Mutating a minibinder against a DUF507 domain protein

We start with a 65-residue minibinder and its target, a DUF507 domain-containing protein from Candidatus Schekmanbacteria.

Target sequence: MKTQKQMVDFLAKTIVTELVKRRKVILKTEESKLIENIADILLKDLHLEEEINSQVREILKEHSQKLNNANVDYNRMFNLIKKKIMEEKGLEV

Starting binder: MSELLRLARRAARVLAERNGGDEEEADRLFREVAVEIYRAAREHGELGPPPEDVERYLRRLERER

Predicted structure:
């Protein structure tokens, strides 16, 4: 799998086709459209998380001198800020 | 929650909504979708391995199928 798009397309197709094959779901709508909808949502989710990661990195870069002076754990601060932003955007894990 | 489980929840919700299902159907499908994503990741290496506690949970779900 070479791109995020290719990955989510593969996952969406695999999910729908395997669940139908194993009789875990009976489709009431067109399979190809459902696969496309799932792939679109997954891709948007991954893109938004990447945007949030970039935002957090920028915030920490802007305060890098203060963080170094206080000997703050970068990874701990990254995760705290990311969690707060994700909560504010309604993307809670 | 790991990336795998988050993706599974999103996919299950879409699947239920588009298929005329409710939140109960989405909850049921979440476990099935999570197993399928796990199987795909294990067989094809697309998502990397999940954390140990998540993998243990998914292996249990896979056995209960």
């Amino acid at each position: 799998m070479k791109t995020q798009k290719q990955m989510v397309d593969f996952l969406a197709k695999t999910i729908v086709t395997e669940l139908v094959k194993r009789r875990k779901v009976i489709l009431k709508t067109e399979e190809s459209k459902l696969i496309e909808n799932i792939a679109d949502i997954l891709l948007k989710d991954l893109h938004l998380e990447e945007e949030i990661n970039s935002q957090v990195r920028e915030i920490l870069k802007e305060h890098s001198q203060k963080l170094n002076n206080a000997n703050v754990d970068y990874n701990r601060m990254f995760n705290l800020i990311k969690k707060k932003i994700m909560e504010e955007k309604g993307l809670e894990v | 929650m790991s990336e795998l489980l988050r993706l599974a929840r999103r996919a299950a919700r879409v699947l239920a909504e588009r298929n005329g299902g409710d939140e109960e159907e989405a909850d049921r499908l979440f476990r099935e979708v999570a197993v399928e994503i796990y199987r795909a990741a294990r067989e094809h290496g697309e998502l990397g391995p999940p954390p140990e506690d998540v993998e243990r949970y998914l292996r249990r779900l896979e056995r209960e199928r």

The binder's first helix lay along the target's L34, I38, I41, L42 and L46, while its second faced the target's I15, L19, R22 and K24. Each trial mutated the best design so far, the incumbent. All structures and outcomes came from comparing computed models, and nothing was measured.

1. E36P changed a second-helix glutamate that touched the target's E18 and formed a salt bridge with its R22. The variant's predicted affinity came out far behind the incumbent's. Proline kept only the E18 contact. Lacking a backbone amide hydrogen, it probably disturbed the helix as well as removing the bridge.

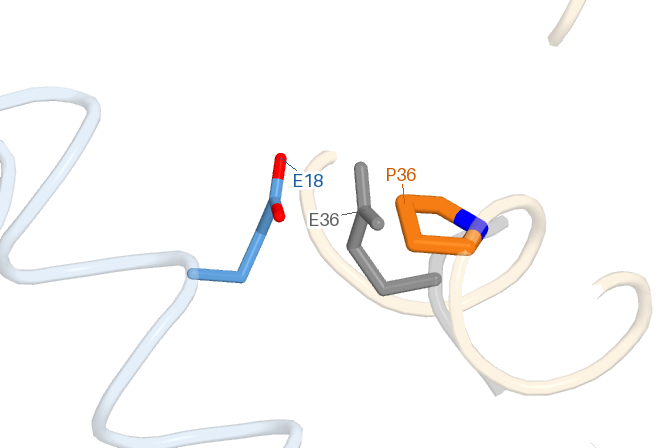
E36P beside target E18, with the old binder overlaid on the new pose; the old side chain is gray, the new one orange and target residues blue. The close-ups each come from a single predicted structure, whose polar contacts are dashed; the text follows the consensus of the predictions, so the two can differ.

2. R10Q replaced a first-helix arginine that rested on the target's I41 and paired with its D45. Following this mutation, the binder was predicted to bind about as strongly as before. Glutamine kept the I41 contact without the salt bridge, suggesting that this charge pair added little.

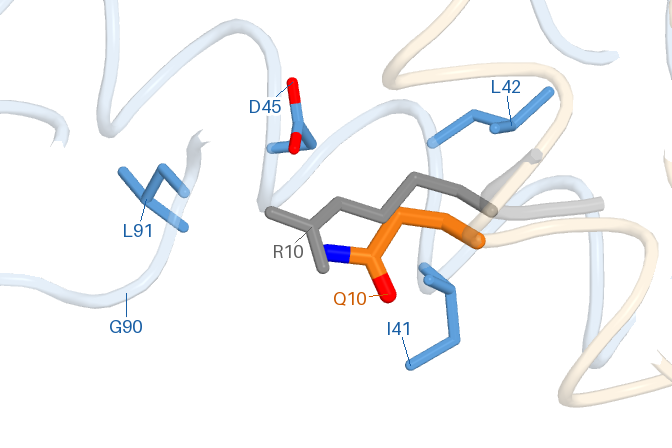
R10Q with target I41, L42 and D45.

3. L47D altered a loop leucine that lay against the target's M7. Carrying it, the binder was expected to bind far worse than the incumbent. Aspartate made no lasting contact, probably because a short, charged side chain prefers water to a methionine surface.

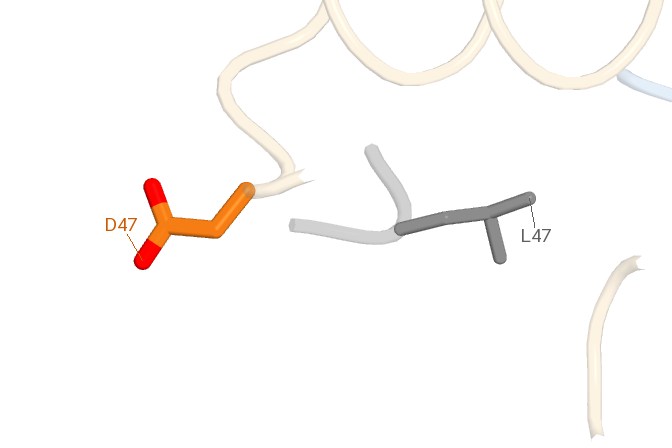
L47D, with the old binder overlaid on the new pose and no target residue near enough to draw.

4. E46K reversed the charge of the neighboring loop residue, which also touched the target's M7. The modelled interface was plausibly less stable. Lysine did not settle against the target, so the loop seems to have lost a foothold and gained nothing.

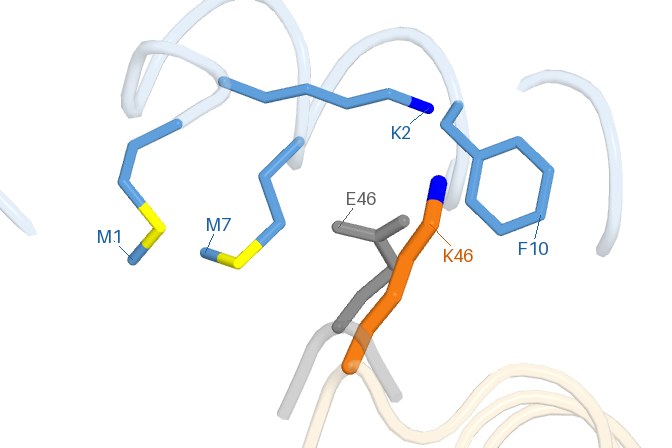
E46K with target M1, K2, M7 and F10.

5. N19G removed a first-helix asparagine side chain that hydrogen-bonded to the backbone of the target's I26 and K28 and touched its L27. Computed affinity fell far behind the incumbent's. Glycine held none of these contacts. The amide had likely anchored this end of the helix to the target's loop.

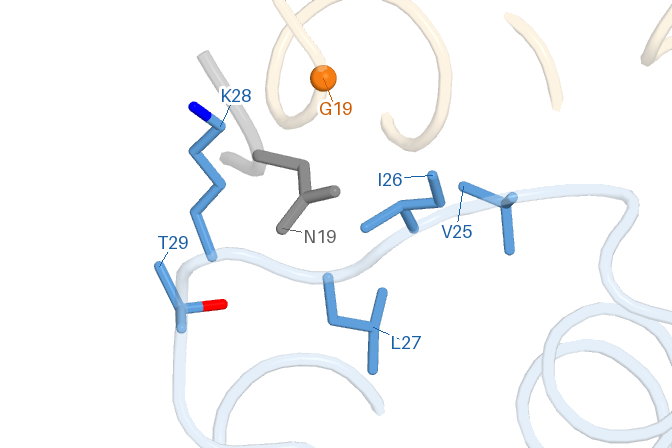
N19G with target residues V25 through T29.

6. R28D changed a second-helix arginine that hydrogen-bonded to the backbone of the target's K24. Predicted binding was weaker. Aspartate, short and unable to donate that bond, lost touch with the target. The binder's N19 also lost its bond to target I26, so the cost may have been spread along the loop.

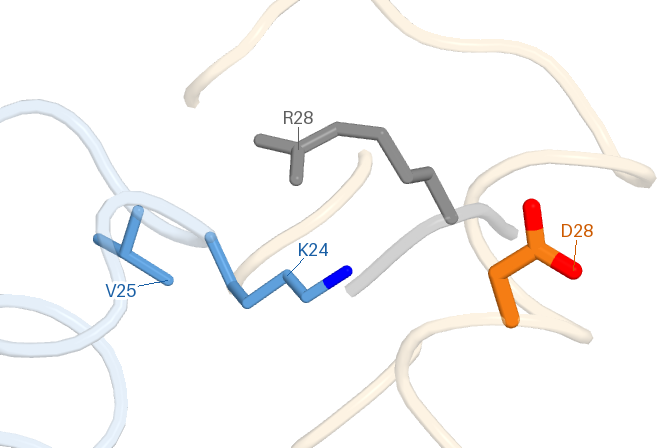
R28D with target K24 and V25.

7. E25I replaced a second-helix glutamate that only grazed the target's V25. This binder was predicted to bind far worse than the incumbent. Isoleucine found no stable partner, and the binder's N19 lost its bond to the backbone of target K28. The local contacts hardly explain so large a drop.

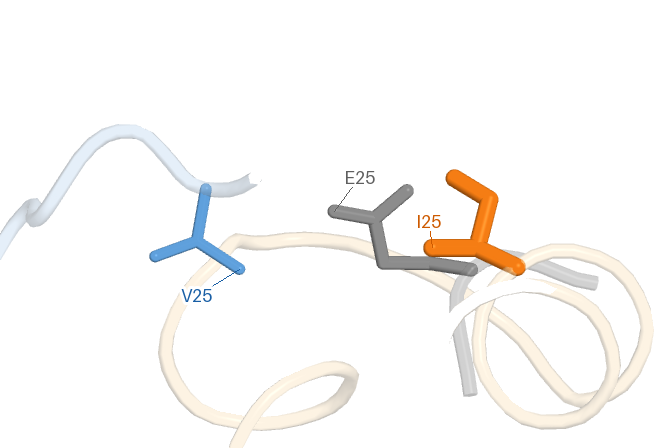
E25I beside target V25.

8. N19S returned to the asparagine bonded to the backbone of target I26 and K28. The computed interface was plausibly less stable. Serine merely brushed the target's V25 through K28. Taken with glycine, this suggests that the position needed a polar group with enough reach to meet that backbone.

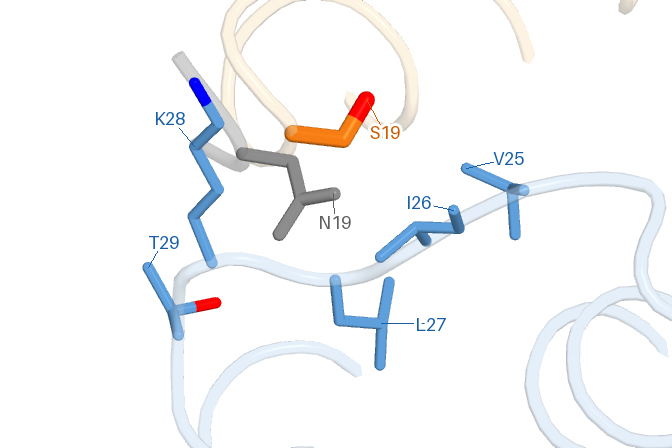
N19S with target residues V25 through T29.

9. E32A shortened a second-helix glutamate that touched the target's L19 and formed a salt bridge with its K24. Predicted affinity came out behind the incumbent's. Alanine still touched K24 but gave up both the bridge and L19, so length and charge may each have mattered.

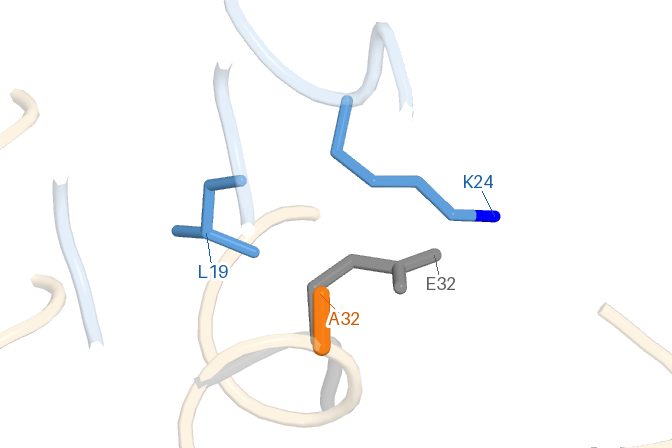
E32A with target L19 and K24.

10. L7P changed a first-helix leucine seated against the target's L42 and L46. The binder was then expected to bind more weakly. Proline touched the target's L42 and D45 but no longer L46. Reduced hydrophobic coverage and a strained helix were both likely costs.

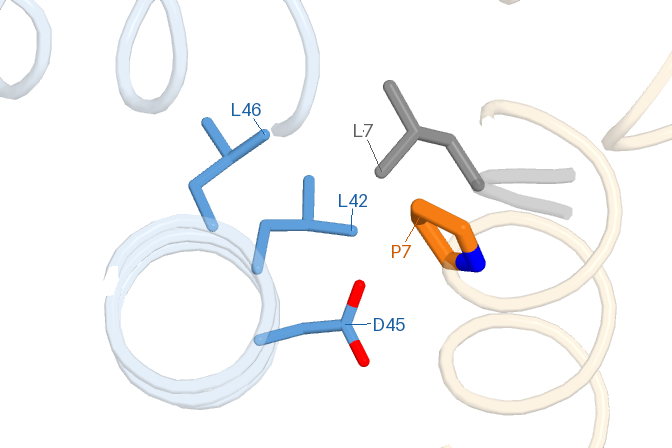
L7P with target L42, D45 and L46.

11. R18Q replaced a first-helix arginine that leaned on the target's L34. In the model, this variant bound worse than the incumbent, which was still the starting design. Glutamine also touched L34, leaving the cause unclear, though its polar amide may have covered the leucine less well than arginine's long stem.

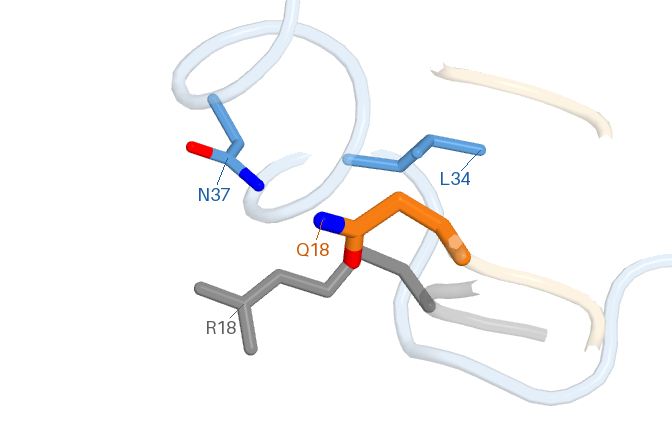
R18Q with target L34 and N37.

12. E46F revisited the loop glutamate that touched the target's M7. The modelled interface was plausibly more stable, and this variant became the incumbent. Phenylalanine reached the target's M7, F10 and L11 together. An aromatic ring probably buried this hydrophobic patch better than either glutamate or lysine could.

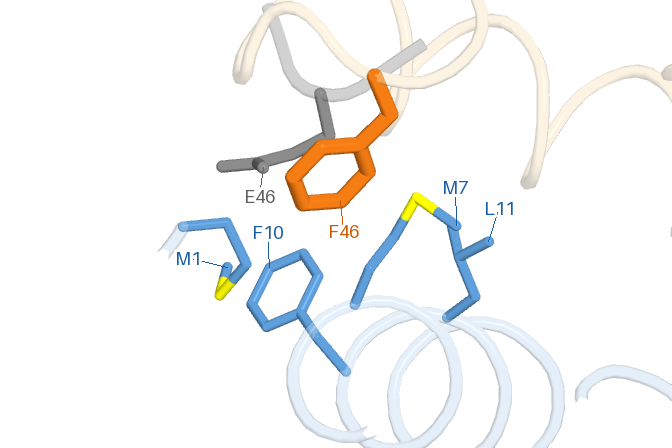
E46F with target M1, M7, F10 and L11.

13. A8V, added to the E46F design, enlarged a first-helix alanine that had no regular contact with the target. Predicted affinity came out ahead, making E46F+A8V the incumbent. Valine reached the target's I15, apparently filling a small hydrophobic gap. The binder's R6 also gained a backbone hydrogen bond to target E92, which may have contributed.

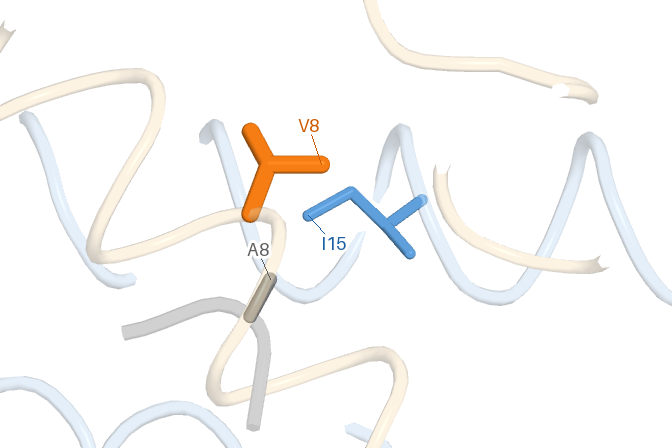
A8V beside target I15.

14. V8E put a charge in place of that valine next to the target's I15. Computed binding was much weaker. Glutamate still touched I15, but probably paid heavily for moving its carboxylate out of water and into nonpolar surroundings. Touching the same residue was evidently not enough.

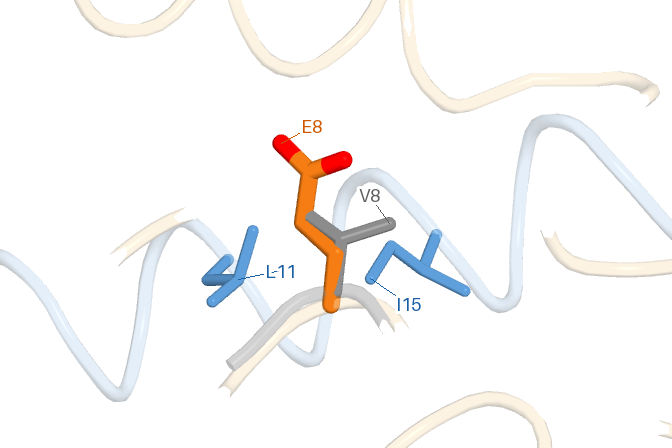
V8E with target L11 and I15.

15. R6A trimmed a first-helix arginine that paired with the target's E49, bonded to the backbone of its E92 and touched its V93. The binder was predicted to bind worse than the incumbent. Alanine kept none of this, and the binder's R9 and R13 also lost contacts with E92. R6 had likely helped hold the target's tail in place.

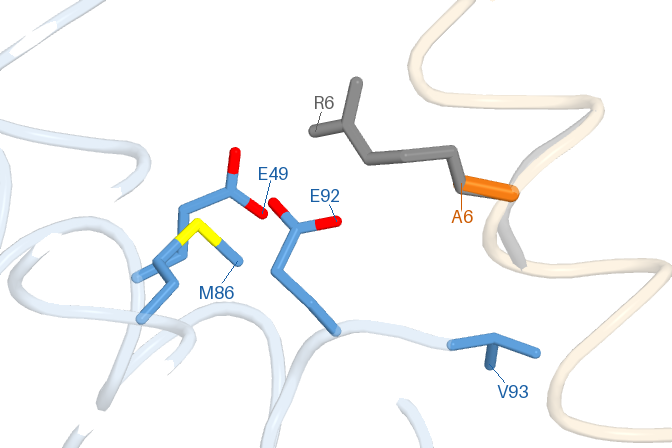
R6A with target E49, M86, E92 and V93.

16. R13K exchanged a first-helix arginine that formed a salt bridge with the target's E92. The modelled interface was plausibly as stable as before, and the incumbent stayed. Lysine preserved the bridge, suggesting that either long, positive side chain could serve here.

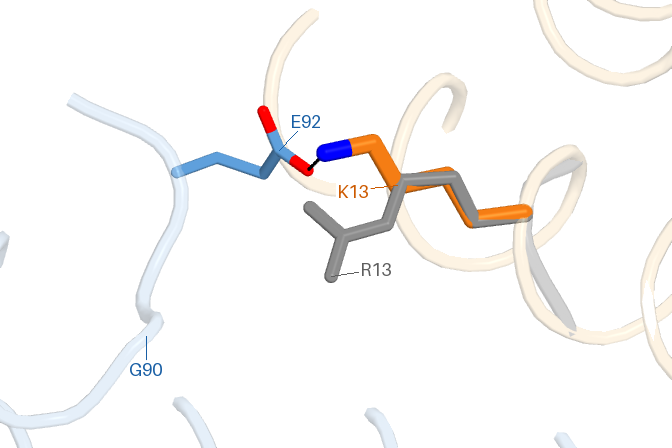
R13K with target G90 and E92.

17. R9L replaced another first-helix arginine that lay against the target's E92 and paired with its charge. Expected affinity came out behind the incumbent's. Leucine only skimmed the target's V93, while the binder's R6 and R13 lost their bonds to E92. The three arginines seem to have held this acidic tail cooperatively.

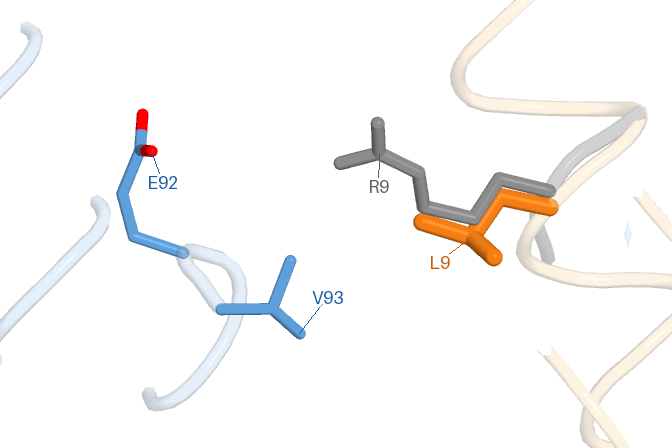
R9L with target E92 and V93.

18. R18I changed the arginine that, in this incumbent, touched the target's L34 and hydrogen-bonded to its K28 and T29. Predicted binding was about as strong as before, so R18 stayed. Isoleucine kept only L34. Nonpolar coverage may have made up for the lost bonds, which would fit glutamine's poorer showing, although that came in an earlier design.

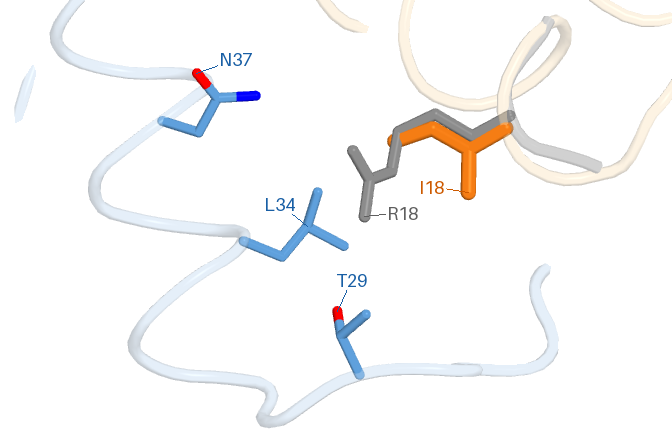
R18I with target T29, L34 and N37.

19. A11V enlarged a first-helix alanine that already touched the target's I15. The binder was computed to bind far worse than the incumbent. Valine contacted the target's I15, I38 and L42, but the binder's E3 and L4 lost their contacts with target L46 and L11. The branched side chain probably crowded a snug site and shifted the helix.

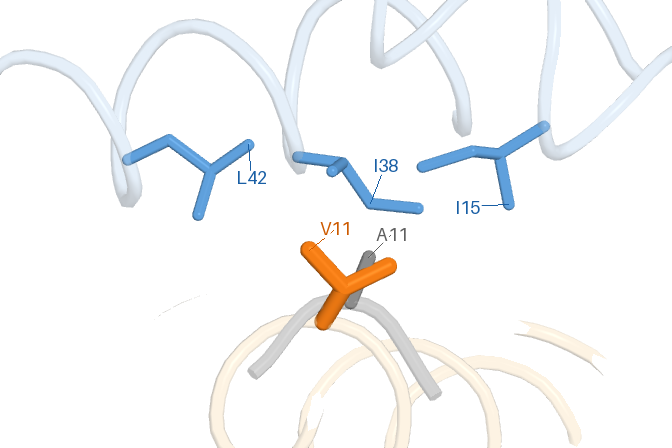
A11V with target I15, I38 and L42.

The best design overall was E46F+A8V. It was predicted to bind far better than the starting design, and its interface was modelled with confidence.

Final binder: MSELLRLVRRAARVLAERNGGDEEEADRLFREVAVEIYRAAREHGFLGPPPEDVERYLRRLERER

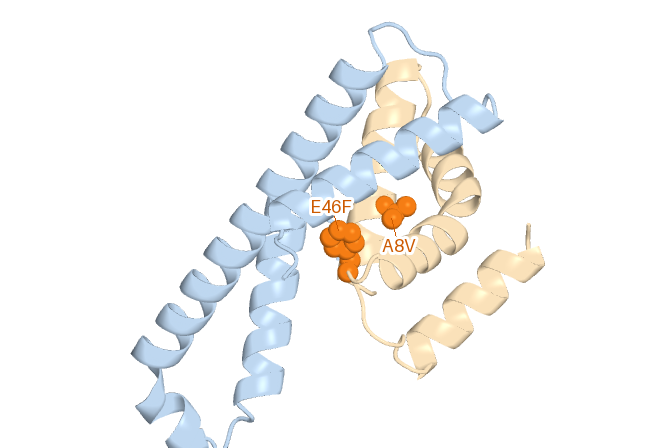
The final complex, with the target pale blue, the binder pale orange and the side chains that differ from the start as orange spheres.

So what does this target want? The predictions favor a closely fitted hydrophobic center. On the binder, that means an aromatic residue at 46 for the target's M7 and F10, leucine at 7 for its L42 and L46, and valine at 8 with a small alanine at 11 for its I15.

Around that center, they favor positive side chains at binder positions 6, 9 and 13, facing the target's E49 and E92, and glutamates at 32 and 36, facing its R22 and K24. The binder's N19, R28, E25 and L47 also look worth keeping, though they were tested only in the starting design and showed no firm contacts in the final model. Position 10 tolerated glutamine, 13 lysine and 18 isoleucine.

The predictions argue against proline in the contacting helices, new charges against hydrophobic patches, shortening the side chains that reach the target's backbone, and adding bulk where the fit is already tight.